Target: Hpt domain-containing protein from Burkholderiales.

Target sequence: MSTTSQNGQGFTFLDVERALDQVGDVAALHEMLDMLQDSLERDVPKIAALLAEGNVKSANRLLHALKGFIPIFCIDALCDHVTRVETFSKTASAEDVTPLYAVLRNDLEKLQSDIDHYMG

Starting nanobody (VHH), numbered sequentially along the chain: QVQLVESGGGLVQAEGSLRLSCLVSGDTSNVLAMGWYRQAPGKQREFVARINRDDLKRYADSVRGRFTISKDNSKKTLYLQMGSLQPEDTAVYYCRLSSSGTYWGQGTQVTVSS

Folding the sequences together gives this model.
């Protein structure tokens, strides 16, 4: 199912109006979104792999980076979700973080789809 | 500077197949990803498929299972294998490359007749 409205109203998590206000022009936004997508493609599965290895400290580092940069592009609901999982991962075991991250991962994958559809 | 040239478009009957090619020339250092978009008359350009430098692939829901994106780095060529084509696949197909900037090809017309 596609929600590819270019008016910023059909996306699940991408907030085009906020992103344009921050970045200033469409060409720059496209470049930044290409970089964000590259980072998500690398880090989303890597966080899962690190948790599977029991390496919650490294998973937290990647979650922390994500928490820092997605507010430029995303609605508050996703930013808050990232923050909750990141904060929990500071003190919780990989076993306890894993199911919470699985839910966050689904949302991050919807963001990736929003980006693909917006970039046309 | 990067240049993209699409080819392989044409007229095909419904349920048929086509293979699109996109030849990449120029400086290909720091390529993040390549992809295909399409634009039907009167519509906005829409996402079709993406492949990144690690061969991770994503597809629009409307083409998943019917189209396959691939690349051949030795030939500097991106491909889109299109199967089970339907009239709603009729569009100009554009190759896109992202690196330090965004590059588009000129497009190639695909027409699927019923």
């Amino acid at each position: 199912m596609s929600t590819t409205s270019q008016n910023g109203q059909g996306f699940t998590f991408l907030d085009v109006e906020r992103a344009l206000d921050q970045v200033g022009d469409v060409a720059a936004l496209h470049e930044m979104l290409d970089m964000l997508q590259d980072s998500l493609e690398r880090d989303v599965p890597k966080i899962a792999a690190l948790l599977a290895e029991g390496n919650v400290k490294s998973a937290n580092r990647l979650l922390h980076a994500l928490k820092g940069f997605i507010p430029i592009f995303c609605i508050d609901a996703l930013c808050d979700h990232v923050t909750r999982v990141e904060t929990f991962s500071k003190t919780a075991s990989a076993e306890d973080v894993t199911p919470l991250y699985a839910v966050l991962r689904n949302d991050l994958e919807k963001l990736q789809s929003d980006i693909d559809h917006y970039m046309g | 500077q990067v240049q993209l040239v699409e080819s392989g478009g044409g007229l095909v009957q419904a349920e048929g197949s086509l293979r699109l090619s996109c030849l990449v020339s120029g400086d290909t250092s720091n390529v993040l990803a390549m992809g295909w978009y399409r634009q039907a008359p009167g519509k906005q350009r829409e996402f079709v498929a993406r492949i990144n430098r690690d061969d991770l692939k994503r597809y629009a829901d409307s083409v998943r299972g019917r189209f396959t994106i691939s690349k051949d780095n030795s030939k500097k060529t991106l491909y889109l294998q299109m199967g089970s084509l339907q009239p709603e696949d009729t569009a100009v197909y554009y190759c896109r490359l992202s690196s330090s900037g965004t590059y588009w090809g000129q497009g190639t017309q695909v027409t699927v007749s019923s």

All structures and binding effects here came from computation, not measurement.

## Step 1: positions 100 and 101

Think of Ser100→Arg with Gly101→Leu as a predicted downgrade to binding. In the binder's CDR3, residue 100 only grazed target Glu31 before and after, and residue 101 had no lasting contact, so the contacts did not explain the loss. The starting design remained the running best.

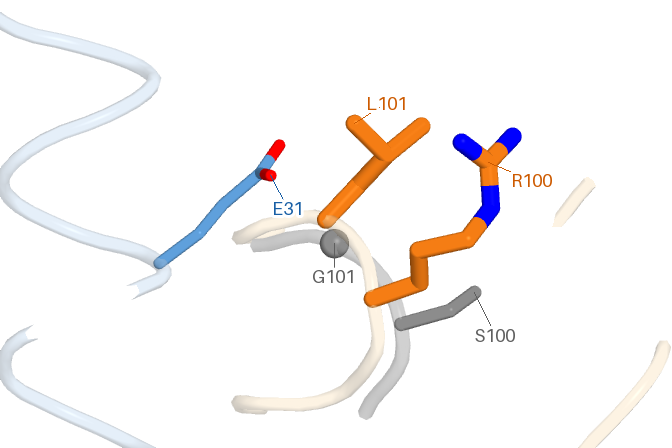
Ser100→Arg and Gly101→Leu near target Glu31, with old side chains gray, new ones orange and target residues blue. Each close-up shows one of several predicted models, with close polar atoms joined by dashes; the description keeps to bonds found in a majority of the models.

## Step 2: positions 56 and 58

Leu56→Phe with Arg58→Tyr was computed to be strongly unfavorable for binding. Both CDR2 residues had rested against target Glu41, and Arg58 had formed salt bridges with target Glu41 and Asp116. The variant had no reliable binding pose, perhaps because neutral aromatic rings could not replace that charge pairing.

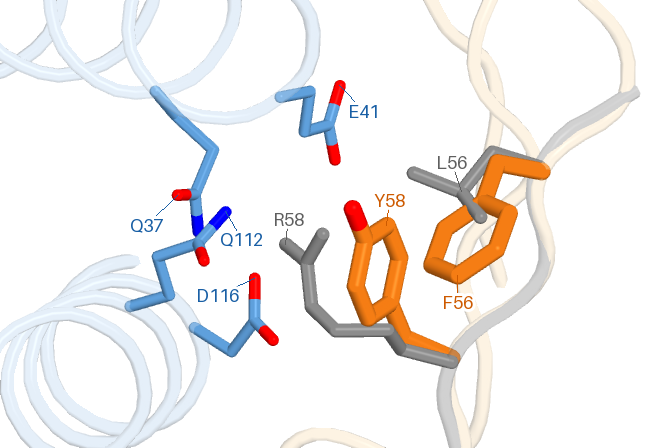
Arg58→Tyr and Leu56→Phe, overlaid on the earlier pose, near target Gln37, Glu41 and Asp116.

## Step 3: positions 32 and 96

Swapped into the running best, Leu32→Ile and Arg96→Val severely impaired predicted binding. Leu32 in CDR1 had touched target Asp34, while Arg96 in CDR3 had paired with that acid and leaned on target Met119. No convincing complex remained. Valine lacks arginine's charge and reach, a plausible cause, though neither substitution was tested alone.

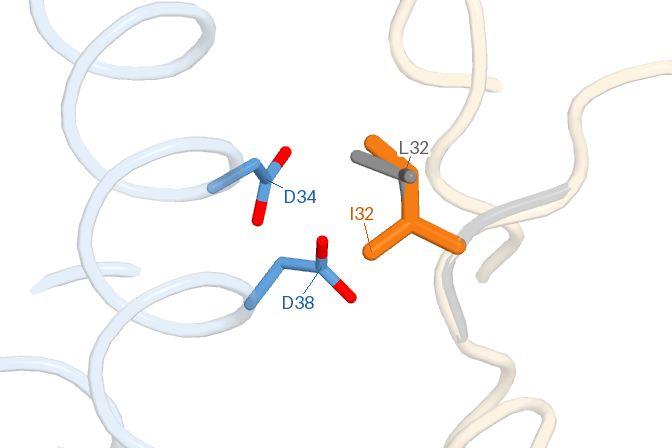
Leu32→Ile, overlaid on the earlier pose, near target Asp34 and Asp38.

## Step 4: positions 96, 101 and 102

Logged Arg96→Gln, Gly101→Lys and Thr102→Val. Predicted affinity for the target: much worsened. The binder sat differently, without the salt bridge from position 96 to target Asp34. Gln96 now met target Met32, Lys101 brushed target Gln22, and Val102 lay against target Gln22, Val23, Met32 and Ile72. This more hydrophobic contact was apparently a poor replacement.

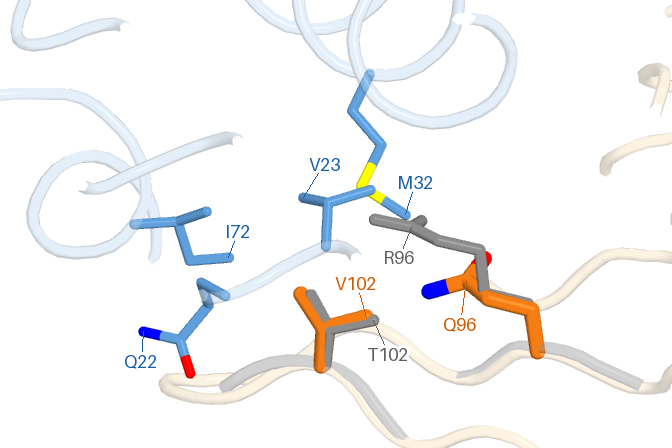
Thr102→Val and Arg96→Gln near target Gln22, Val23, Met32 and Ile72, with the old binder overlaid on the new pose.

## Step 5: positions 32, 56 and 100

When introduced into this binder, Leu32→Ile, Leu56→Ile and Ser100→Arg improved predicted binding, giving a new running best. Ile32 reached target Met35 as well as Asp34, and Ile56 reached target Arg42 as well as Glu41. Arg100 only skimmed target Glu31. Isoleucine branches nearer the backbone than leucine, which may have suited this helical surface.

Elsewhere, binder Arg50 gained packing against target Glu41, and binder Asn52 a hydrogen bond to target Asp38, although binder Asp54 came close to that like-charged aspartate.

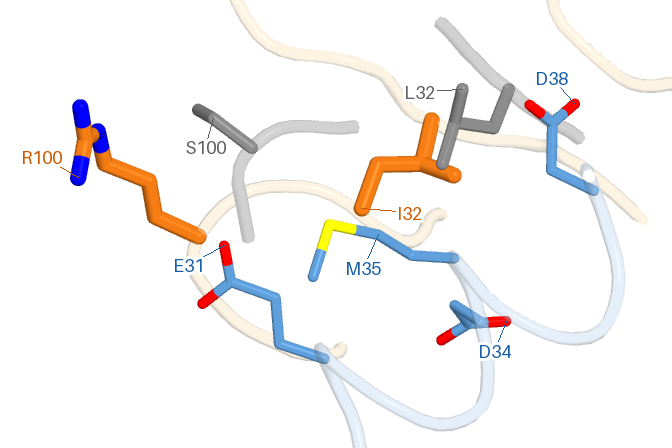
Leu32→Ile and Ser100→Arg near target Glu31, Asp34, Met35 and Asp38.

## Step 6: positions 50 and 99

With Arg50→Gly and Ser99→Arg, the binder was expected to bind far less tightly. Arg50 in CDR2 had formed salt bridges with target Asp34 and Glu41, hydrogen-bonded to the former's backbone and lain along target Gln37. Ser99 in CDR3 had merely brushed target Glu31. No dependable pose remained, suggesting that an arginine elsewhere could not replace this network.

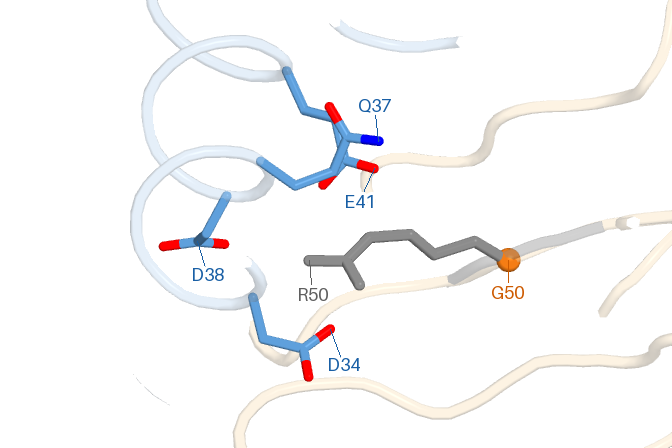
Arg50→Gly, overlaid on the earlier pose, near target Asp34, Gln37 and Glu41.

## Step 7: positions 96 and 99

Think of Arg96→Tyr with Ser99→Ala as a large downgrade to modelled binding. The binder could not be placed reliably. Ser99 had made little contact, so the likelier cause was tyrosine's inability to form a salt bridge with target Asp34.

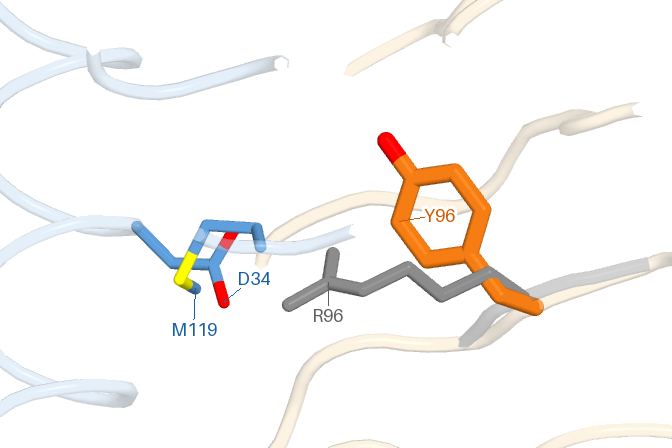
Arg96→Tyr, overlaid on the earlier pose, near target Asp34 and Met119.

## Step 8: positions 32 and 56

Ile32→Leu with Ile56→Leu was unfavorable for predicted binding. Leu32 traded target Met35 for Asp38, Leu56 lost target Arg42, and binder Arg50 lost its packing against target Glu41. Because binder Arg100 stayed, this reversal isolated the benefit of the isoleucines as a pair, and both were kept.

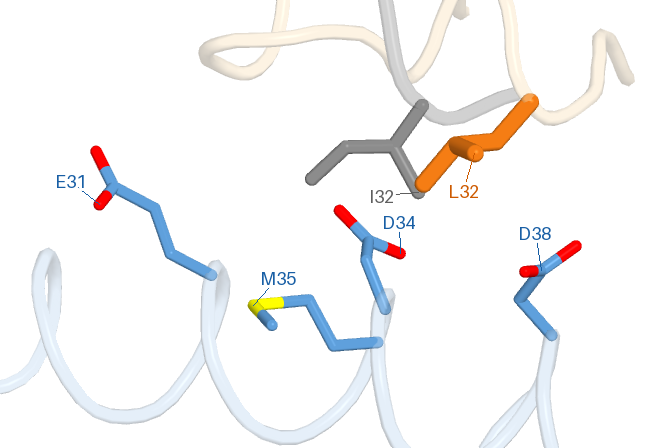
Ile32→Leu near target Asp34, Met35 and Asp38.

## Step 9: positions 50, 96 and 98

Swapped into the running best, Arg50→Tyr, Arg96→Trp and Ser98→Asp sharply impaired computed binding. All three original residues had engaged target Asp34, the arginines by salt bridges and the serine by a hydrogen bond. Removing positive charges while adding an acid there probably explained the lack of a credible pose.

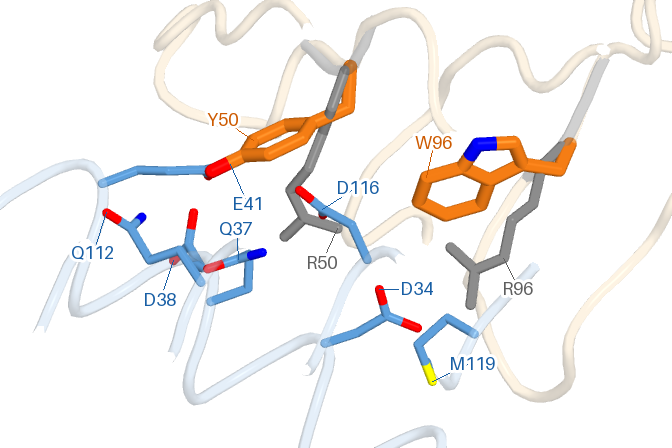
Arg50→Tyr and Arg96→Trp, overlaid on the earlier pose, near target Asp34, Glu41 and Met119.

## Step 10: positions 54 and 98

Logged Asp54→Glu and Ser98→Gly. Predicted affinity for the target: improved. In CDR2, Asp54 had sat near the like charge of target Asp38, whereas Glu54, one methylene longer, formed a salt bridge with target Arg42. Gly98 gave up serine's hydrogen bond to target Asp34.

Binder Arg50 gained a salt bridge to target Asp38 as binder Asn52 lost its hydrogen bond there. Binder Ile32 also reached target Glu31, and binder Thr102 hydrogen-bonded to target His30. Trading repulsion for attraction may have helped, but the substitutions were not separated. Both entered the running best.

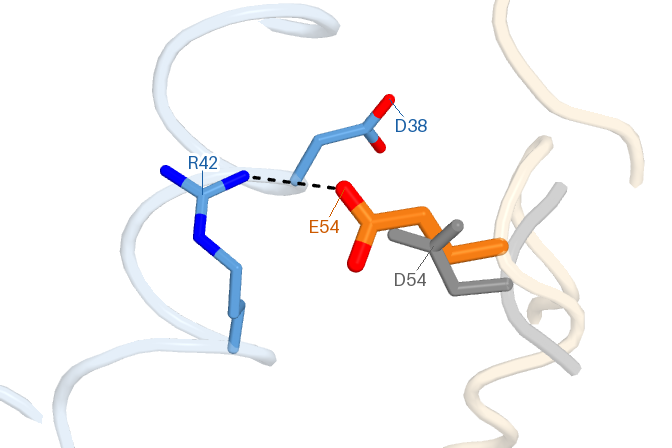
Asp54→Glu near target Asp38 and Arg42.

## Step 11: positions 50, 101 and 102

When introduced into this binder, Arg50→Gln, Gly101→Leu and Thr102→Leu greatly impaired predicted binding, leaving no trustworthy pose. Glutamine could not keep the salt bridges to target Asp34, Asp38 and Glu41. Leu102 lacked threonine's hydroxyl near target His30, and Leu101 added bulk where glycine had skimmed the target.

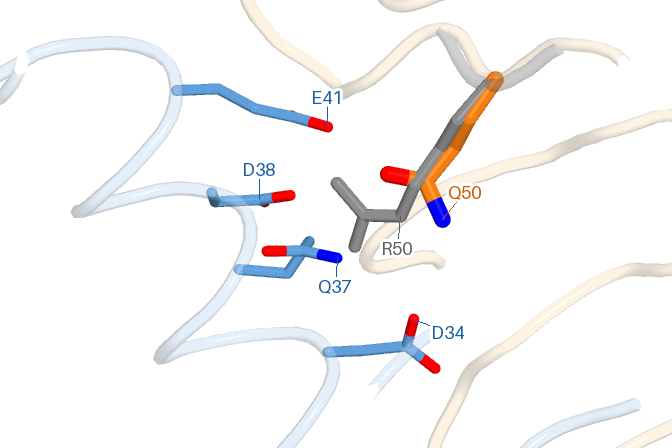
Arg50→Gln, overlaid on the earlier pose, near target Asp34, Asp38 and Glu41.

## Step 12: positions 96 and 99

With Arg96→Phe and Ser99→Lys, the binder was expected to bind much less tightly. Its placement became uncertain. Phenylalanine might suit target Met119 but cannot pair with target Asp34, and a lysine at peripheral position 99 apparently did not compensate.

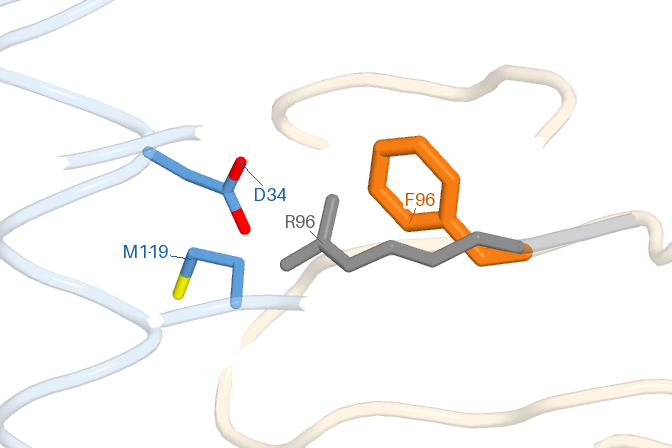
Arg96→Phe, overlaid on the earlier pose, near target Asp34 and Met119.

## Step 13: positions 50 and 52

Think of Arg50→Glu with Asn52→Asp as a steep predicted downgrade. Arg50 had paired with the target's acidic patch, and Asn52 had hydrogen-bonded to target Glu41. The new carboxylates were probably repelled there, and no reliable complex emerged.

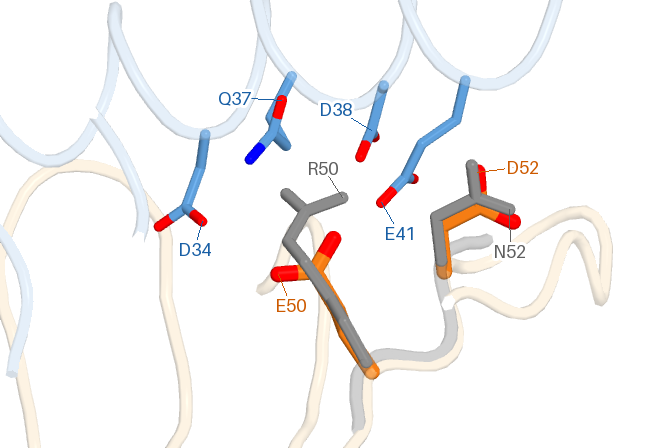
Arg50→Glu and Asn52→Asp, overlaid on the earlier pose, near target Asp34, Asp38 and Glu41.

## Step 14: positions 32 and 100

Ile32→Leu with Arg100→Ser was highly unfavorable for modelled binding. Ile32 had nestled against target Glu31, Asp34 and Met35, while Arg100 had only grazed target Ala27 and Glu31. Poorer packing and less positive charge may both have mattered, but the contacts did not fully explain why no clear pose survived.

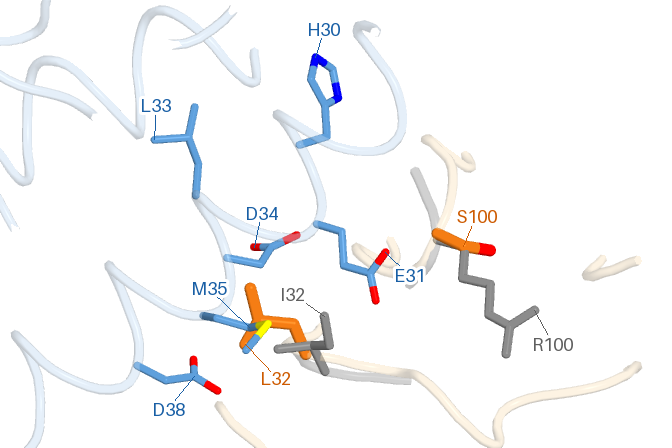
Ile32→Leu and Arg100→Ser, overlaid on the earlier pose, near target Glu31, Asp34 and Met35.

## Step 15: positions 56, 57 and 100

Swapped into the running best, Ile56→Leu, Lys57→Leu and Arg100→Ser badly impaired predicted binding and left the pose unresolved. Ile56 had lain against target Glu41 and Arg42, but its CDR2 neighbor Lys57 had no persistent contact. Losing Lys57 and Arg100 may have weakened longer-range attraction to the acidic surface.

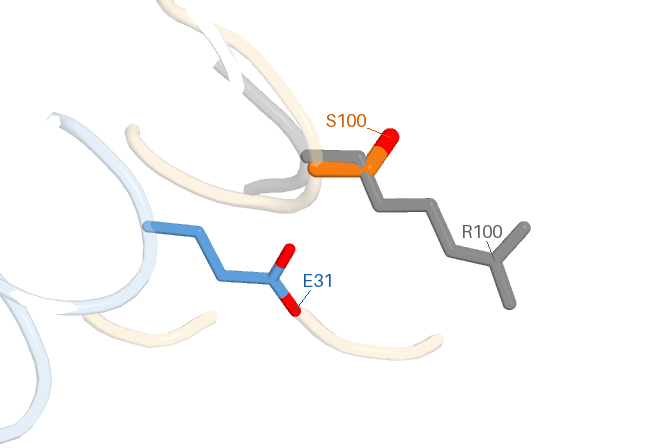
Arg100→Ser, overlaid on the earlier pose, near target Glu31.

## Step 16: positions 50 and 101

Logged Arg50→Ala and Gly101→His. Computed affinity for the target: greatly worsened. No dependable pose was found. Alanine offered no charge to the target acids that Arg50 had held, and histidine may have crowded target Ala27, His30 and Glu31, which glycine had lightly touched.

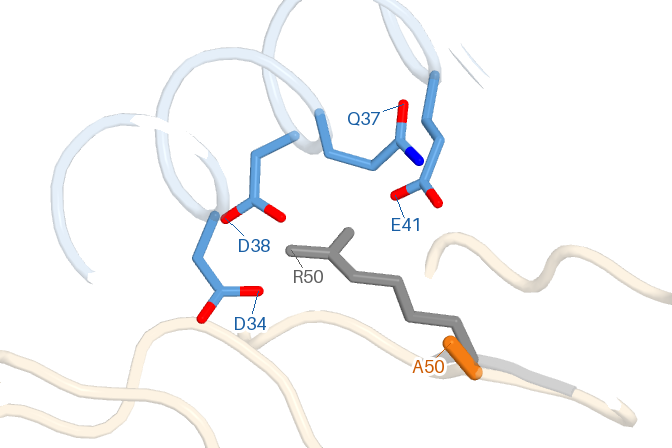
Arg50→Ala, overlaid on the earlier pose, near target Asp34, Asp38 and Glu41.

## Step 17: positions 50 and 56

When introduced into this binder, Arg50→Lys and Ile56→Lys severely impaired modelled binding, with no convincing pose. Lys50 kept the charge but lacked arginine's broad guanidinium group, which can span neighboring acids. Lys56 put a positive charge where isoleucine had touched target Arg42. Either could have been responsible.

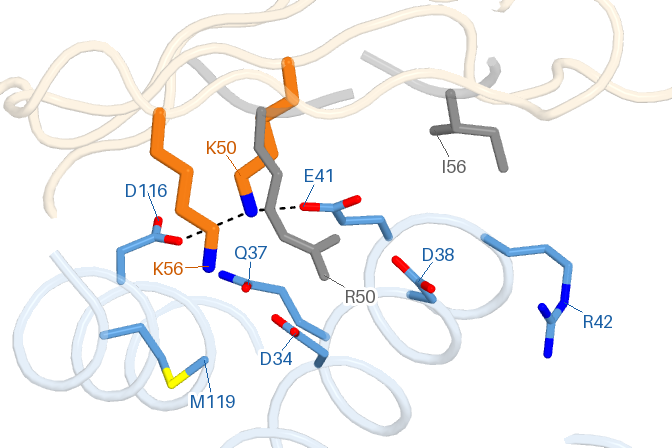
Arg50→Lys and Ile56→Lys near target Asp34, Asp38, Glu41 and Arg42.

## Step 18: positions 50 and 101

With Arg50→Ala and Gly101→Ser, the binder was expected to bind far more weakly. As in step 16, it could not be placed with confidence, even with a smaller residue at 101. That pointed toward the loss of Arg50's salt bridges, without isolating it.

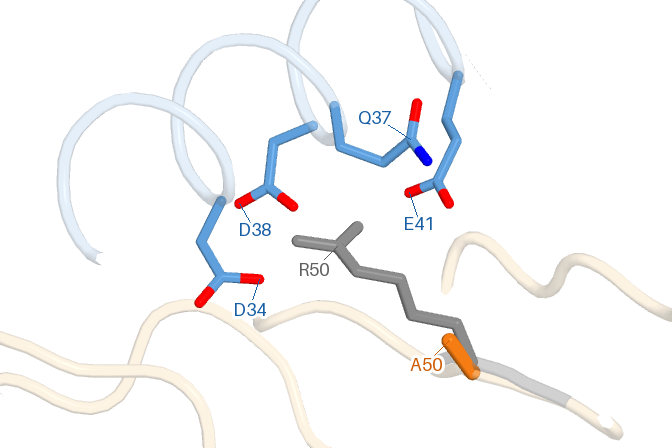
Arg50→Ala, overlaid on the earlier pose, near target Asp34, Gln37, Asp38 and Glu41.

## Step 19: positions 52, 58 and 98

Think of Asn52→Asp, Arg58→Glu and Gly98→Asp as a major downgrade to predicted binding. Each put an acid where the old residue had faced one: 52 by target Asp38 and Glu41, 58 by target Glu41 and Asp116, and 98 by target Asp34. Repulsion was the likely reason that no credible pose remained.

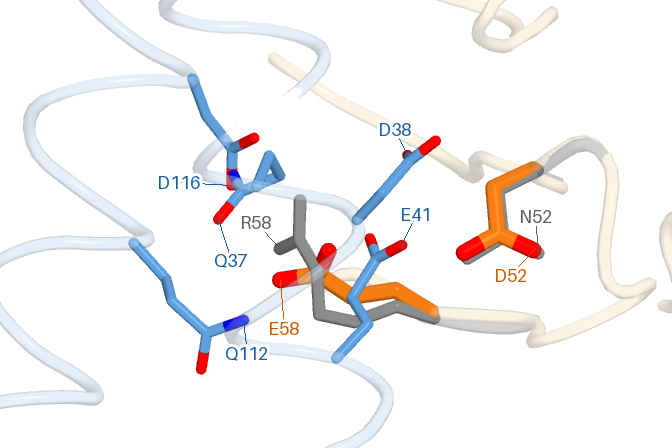
Arg58→Glu and Asn52→Asp, overlaid on the earlier pose, near target Asp38, Glu41 and Asp116.

## The overall best

The step 10 design was best, with predicted binding far better than the start. It carried Leu32→Ile, Asp54→Glu, Leu56→Ile, Ser98→Gly and Ser100→Arg.

Final sequence: QVQLVESGGGLVQAEGSLRLSCLVSGDTSNVIAMGWYRQAPGKQREFVARINREDIKRYADSVRGRFTISKDNSKKTLYLQMGSLQPEDTAVYYCRLGSRGTYWGQGTQVTVSS

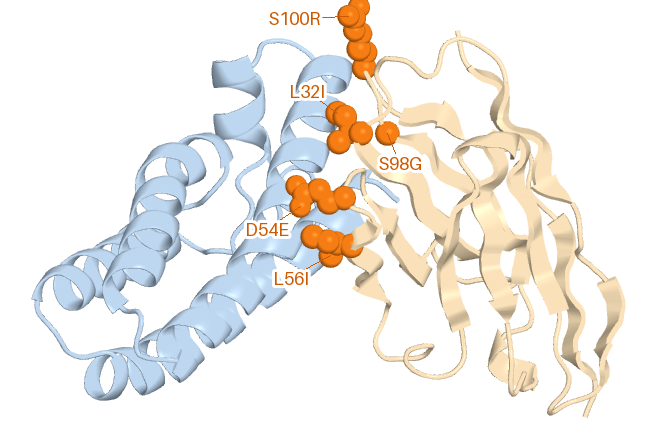
The whole final complex, with the target pale blue, the binder pale orange and side chains that differ from the start as orange spheres.

## What this target wants

The predictions favored arginines at binder positions 50, 58 and 96, facing the target's acidic helical surface of Asp34, Asp38, Glu41 and Asp116. Every variant that replaced one fared far worse, though always alongside other substitutions.

Around that core, they favored isoleucines at 32 and 56 for packing, and Glu54, which reached target Arg42, together with Gly98. Neutral polar binder residues supplied hydrogen bonds: Asn52 to target Glu41, Thr102 to target His30, and framework Tyr37 to the backbone of target Asp116.

The predictions disfavored combinations that put acids at binder positions 50, 52, 58 or 98, exchanged the core arginines for small or aromatic residues, or removed the peripheral charge of Arg100. Positive charge added elsewhere never made up for a missing core arginine.